Interviewer: The target is an ATP-dependent transcriptional regulator from Desulfitobacterium, possibly just one domain: MNFPADQNRGIQSLTYREKEVLRLRVKGYSSKKIAAVLTIEITTVRTHLKHIHSKLGVSSQTKLIQFVHKMHI

The starting design is a 94-residue minibinder: SSEEEEEEEEEEEESEEDEEERRSLRRLILQMIQMLRQMIRRKERRIEENARRGVSKKKLRREIRELMMLMSMYNFFAEIFRESMKELRKRANQ

Predicted complex (target, then binder):
């Protein structure tokens, strides 16, 4: 049906934990060091990174899709 | 020592994957920043037009809150991008 939330999913803010992981990663921390700093399992760090990539990638794809769909509305 | 060499090899391999990931994240972050700039500009223009048209204060407040949310997201990603570029320059100087 109408799913405005689905169309805006890629623009939603990262969760608090995802922001922490992203910031440490761009500062050059390895996944192992991020896990140690945040006191979480390395597999959890990898899961956060996967979600971060997905959320950021969807935002880029959403912009392209919205541009294409403007020709239909 | 051999112990140090083994640790360096593991860190070097992990660092290469981490570096590729950092490059990928930098690209995605830049794309997000560019999209947010466009959305902010469009929202600003819409708010100005609506203010001239005299739309309700309730509608203007809602649009301003939406603009502030977009700006907050922009500021976060801009800060993250600057941090990523600082790390990139640091590594280039080694």
């Amino acid at each position: 049906m109408n799913f405005p939330a689905d169309q805006n999913r890629g623009i939603q803010s990262l969760t608090y934990r995802e922001k922490e992981v992203l910031r440490l990663r761009v500062k050059g921390y390895s996944s192992k060091k991020i896990a140690a700093v945040l006191t979480i399992e390395i597999t959890t760090v990898r899961t956060h990174l996967k979600h971060i990539h997905s959320k950021l990638g969807v935002s880029s794809q959403t912009k392209l899709i919205q541009f294409v769909h403007k020709m239909h509305i | 020592s051999s112990e140090e060499e083994e640790e360096e090899e593991e860190e070097e391999e992990e660092s290469e994957e981490d570096e590729e990931e950092r490059r990928s994240l930098r690209r995605l972050i830049l794309q997000m920043i560019q999209m947010l700039r466009q959305m902010i500009r469009r929202k600003e223009r819409r708010i100005e037009e609506n203010a001239r048209r005299g739309v309700s204060k309730k509608k203007l407040r809602r649009e301003i809150r939406e603009l502030m949310m977009l700006m907050s997201m922009y500021n976060f990603f801009a800060e993250i991008f600057r941090e990523s570029m600082k790390e990139l320059r640091k590594r280039a100087n080694q």

Where do they meet?

Designer: Along two binder helices. The first lays L25 and L28 against target L22, H53 and L56, while its D18 and E21 form salt bridges with target R25. The second pairs E79 and E83 with target R23. All structures and binding effects here are computed, not measured, and may be mistaken.

Interviewer: How does L28F alter the interaction?

Designer: It is predicted to be greatly diminished. Binder L28 rests on target L56, and with phenylalanine no reliable pose emerges. The ring may be too bulky there. We keep the starting design.

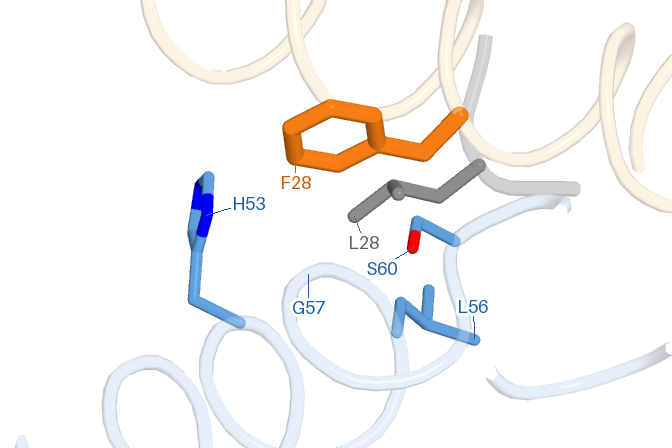
L28F near target H53, L56 and G57, with the old side chain gray, the new one orange and target residues blue. Each close-up shows one of several predicted models, with close polar atoms joined by dashes; the description keeps to bonds found in a majority of the models.

Interviewer: Is L25F+E79D a gain in affinity?

Designer: No, predicted affinity falls. Binder F25 reaches more of the target, including L49 and I52, but the shorter D79 loses the salt bridge to target R23. Either change could be responsible.

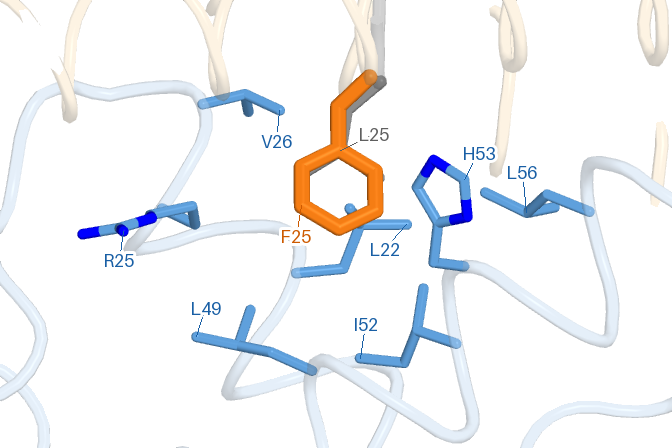
L25F among target L22, L49, I52 and H53.

Interviewer: Is binding lower or higher after R42E+S84Y?

Designer: Lower, in the prediction. Binder position 42 has no lasting contact either way. Tyrosine 84 touches target V26 as serine does, but binder I80 leaves target L22, perhaps displaced by the ring.

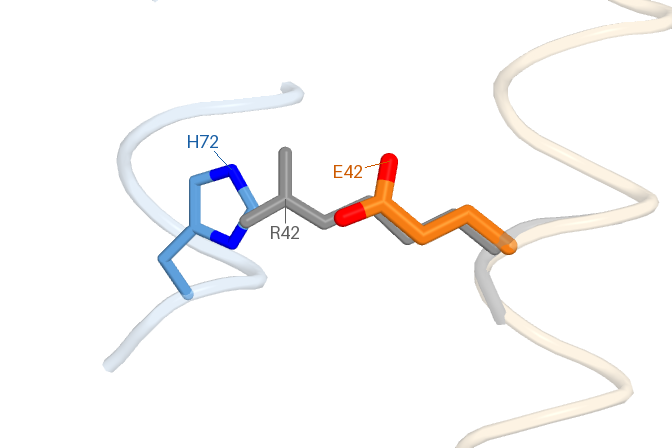
R42E near target H72, with the old binder laid onto the new pose.

Interviewer: What does E14D+E79R do to the interaction?

Designer: It diminishes the modelled interaction. Binder loop position 14 stays unengaged, while 79 trades its salt bridge for a positive charge beside target R23. The pose shifts, and repulsion is a plausible contributor.

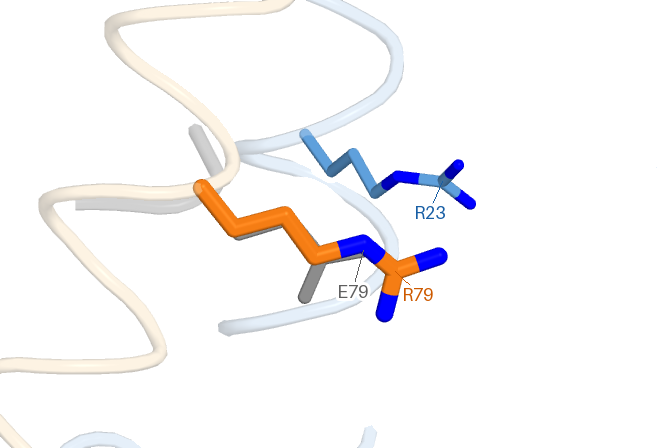
E79R beside target R23, with the old binder laid onto the new pose.

Interviewer: Does D18E gain affinity?

Designer: Yes, predicted affinity improves. On the first helix, aspartate forms a salt bridge with target R25. Glutamate instead hydrogen-bonds to that residue through its own backbone, lies against target S30 and bonds to the backbone of target S31. Binder E14 takes up a bridge to target R25. The extra carbon seems to supply useful reach, and this becomes the best design so far.

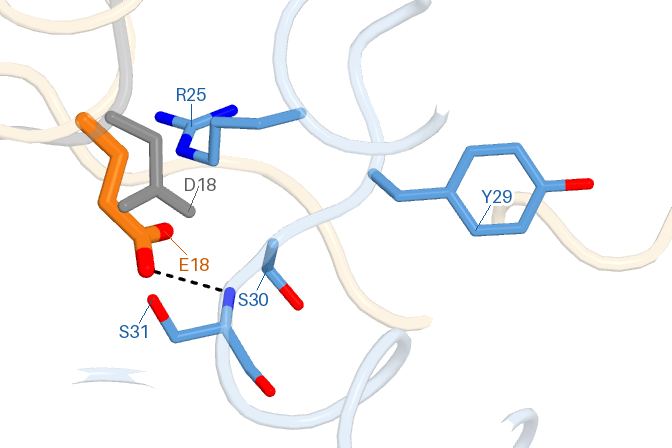
D18E beside target R25, S30 and S31.

Interviewer: On that background, is binding lower or higher with K43L+E66N?

Designer: Higher, as computed. Neither original residue holds a steady contact, whereas both replacements, one on each helix, meet target M71. The pose shifts, bringing binder M35 onto target I65 and binder M39 onto target L64 and V68. Uncharged side chains probably suit this greasy patch, though neither change is isolated. Both carry forward.

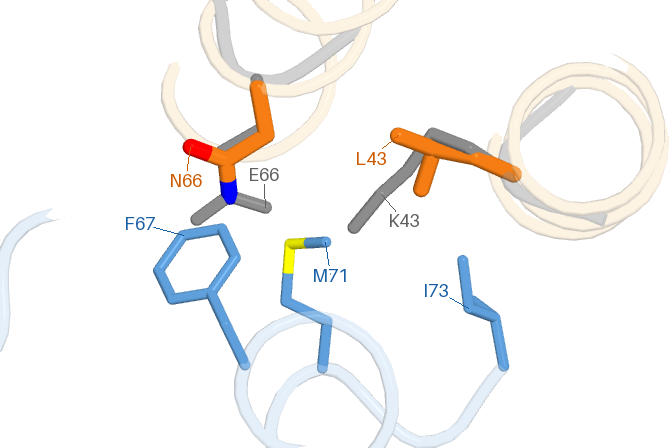
K43L+E66N near target F67, M71 and I73, with the old binder laid onto the new pose.

Interviewer: How does R22K+L25R affect the interaction?

Designer: It is expected to weaken. Binder position 22 loses target V26. Position 25 abandons target L22 and H53 for backbone hydrogen bonds in a different pose, suggesting that a charge fits poorly in leucine's place. We keep neither.

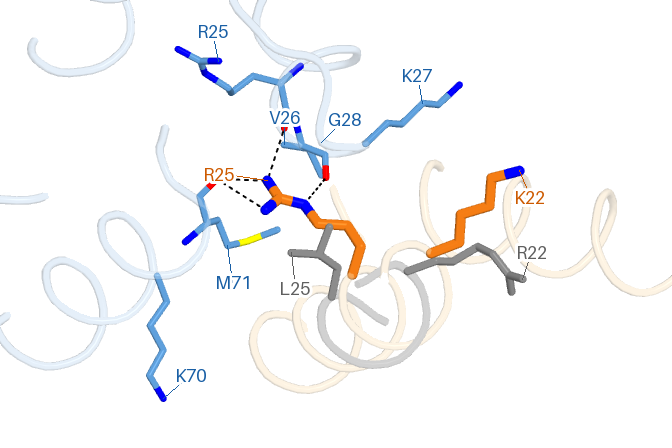
R22K+L25R near target R25, V26 and M71, with the old binder laid onto the new pose.

Interviewer: Is E11F+Q31H a gain in affinity?

Designer: No, predicted affinity is about the same. Binder loop position 11 loses only a glancing touch on target K33, and either residue at 31 merely brushes target Q61. The best design so far stands.

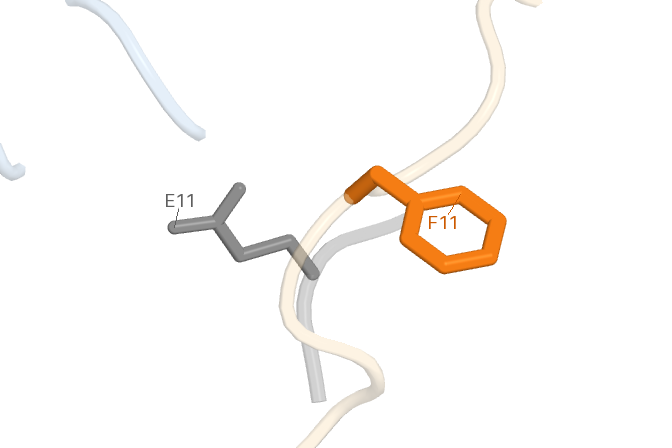
E11F, with the old binder laid onto the new pose and no target residue close enough to draw.

Interviewer: Lower or higher binding after E14H+E18L?

Designer: Lower, by prediction. Binder H14 loses the bridge to target R25. Binder L18 still touches that arginine, but its hydrocarbon side chain cannot hydrogen-bond to target S31. Both losses may matter.

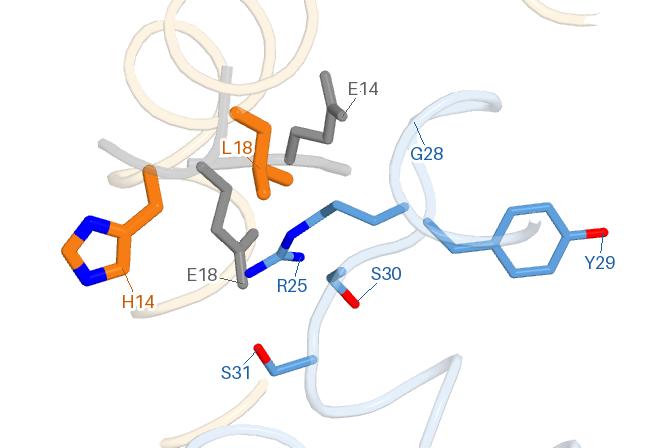
E14H+E18L around target R25, G28 and S31.

Interviewer: How does N66K+E79P alter the interaction?

Designer: The computed interaction is diminished. Binder K66 adds a hydrogen bond to the backbone of target M71, but P79 gives up the bridge to target R23. Proline may also distort the second helix.

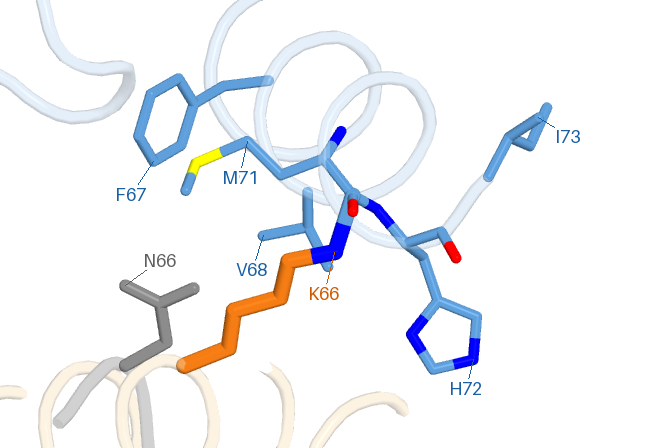
N66K near target F67, M71 and H72.

Interviewer: Does E21L+Q31T improve affinity?

Designer: No, predicted affinity drops sharply, and the candidate has no dependable pose. Binder E21 pairs with target R25 and hydrogen-bonds to target H53, while binder Q31 only grazes target Q61. Losing the glutamate is therefore the likelier cause.

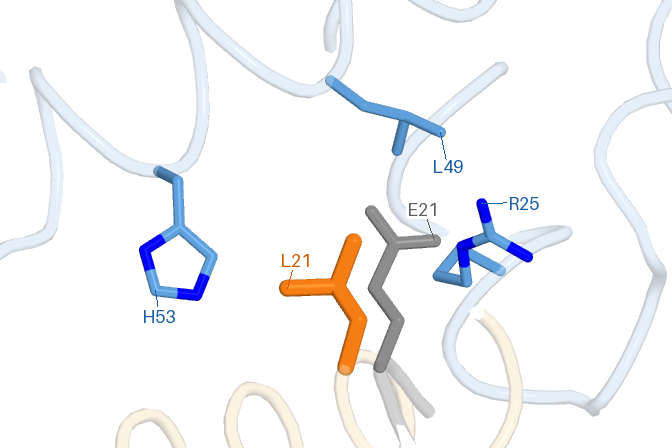
E21L near target R25, L49 and H53.

Interviewer: Is binding lower or higher after E18D+L25I?

Designer: Much lower, as modelled. Shortened again, binder residue 18 loses its contacts, and binder E14 lets go of target R25. Isoleucine 25, branched nearer the backbone than leucine, only skims target H53 and L56. Similar chemistry apparently cannot replace reach and shape.

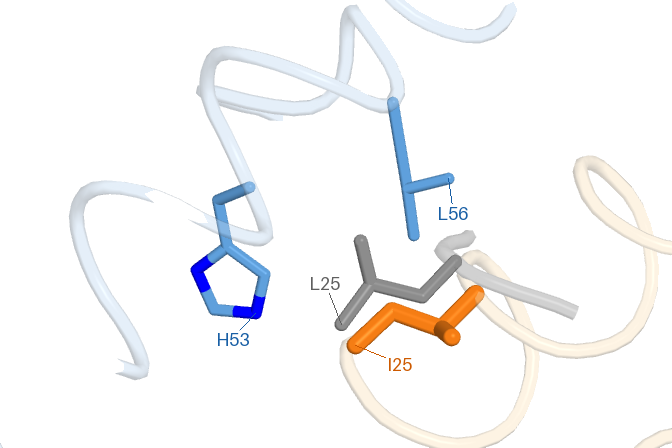
L25I near target H53 and L56, with the old binder laid onto the new pose.

Interviewer: What happens to the interaction with E18L+I29W?

Designer: It is predicted to weaken greatly. Leucine removes the binder's polar group facing target S31, and tryptophan may crowd the spot where binder I29 meets target L22. Without a trustworthy pose, both explanations are tentative.

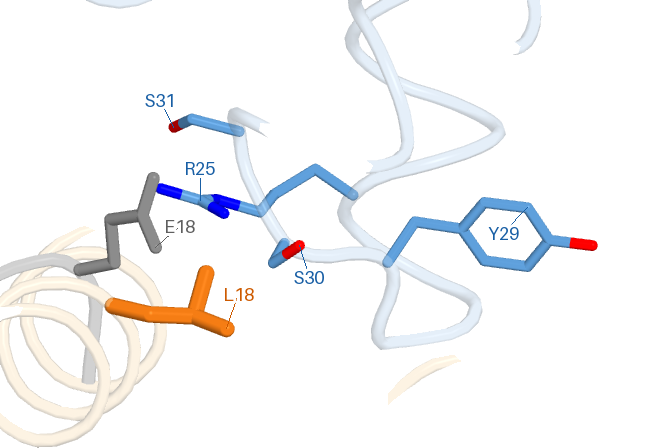
E18L near target R25, S30 and S31.

Interviewer: Is E14Y a gain-of-affinity change?

Designer: No, it reduces predicted affinity. The tyrosine reaches target S30 and the backbone of target K32, but sacrifices the bridge to target R25. Binder E18 takes up that bridge while losing hydrogen bonds, which suggests the two glutamates work together.

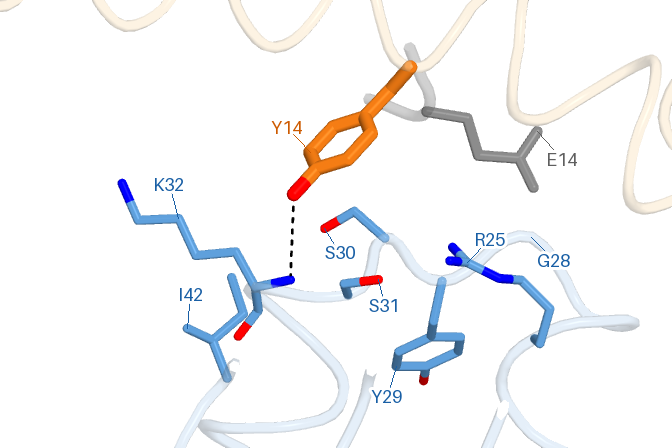
E14Y near target R25, S30 and K32.

Interviewer: Does binding go lower or higher with R26E+E83G?

Designer: Lower, according to the prediction. Binder position 26 comes off target V26, and G83 cannot bridge to target R23. Glycine may loosen the second helix too.

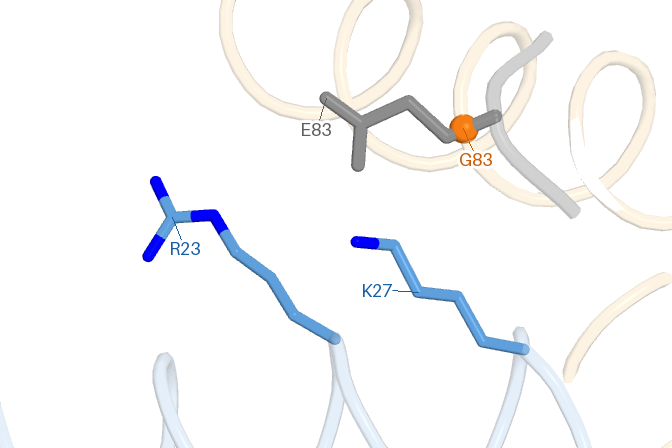
E83G near target R23 and K27.

Interviewer: How does M39F+F77N alter the interaction?

Designer: The predicted interaction is enhanced, and both changes stay. Binder F39 keeps methionine's partners, target L64 and V68, perhaps covering them better with its rigid ring. On the second helix, position 77 exchanges hydrophobic contact with target L14 and L56 for a hydrogen bond to target Q12, a natural partner for another amide. Binder Q31 also gains a bond to target Q61. The credit cannot be divided.

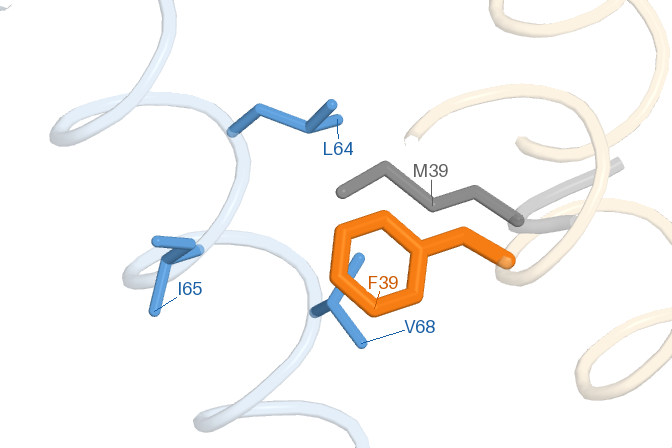
M39F beside target L64, I65 and V68.

Interviewer: Which design is best overall?

Designer: The one carrying D18E+M39F+K43L+E66N+F77N, predicted to bind far better than the start, with a confidently modelled interface: SSEEEEEEEEEEEESEEEEEERRSLRRLILQMIQMLRQFIRRLERRIEENARRGVSKKKLRREIRNLMMLMSMYNFNAEIFRESMKELRKRANQ

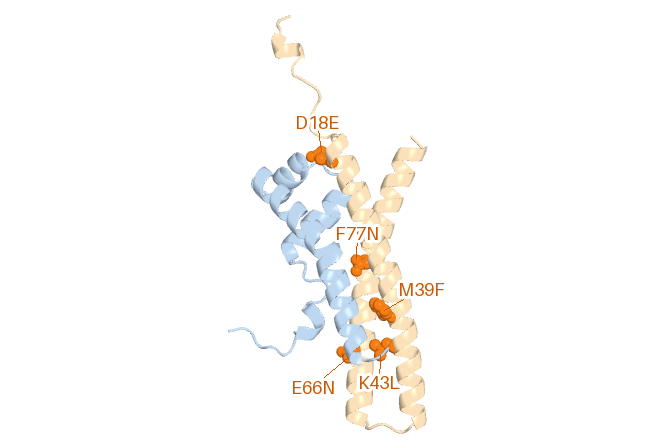
The whole final complex, with the target pale blue, the binder pale orange and side chains that differ from the start as orange spheres.

Interviewer: What does this target want from a binder?

Designer: The predictions favor binder glutamates at 14 and 21 facing target R25, at 18 reaching target S31, and at 79 and 83 facing target R23. They favor leucines at binder 25 and 28, near target H53 and L56, and hydrophobic side chains at 39 and 43 over target L64, V68 and M71. Asparagines fit at binder 66 and 77, by target M71 and Q12, although most of these preferences come from paired changes.

They disfavor extra bulk at binder 28, and candidates that replace leucine 25 or strip, shorten or reverse those acids. Added contacts alone are a poor guide, since several candidates gain some while giving up a salt bridge and are predicted to bind less well.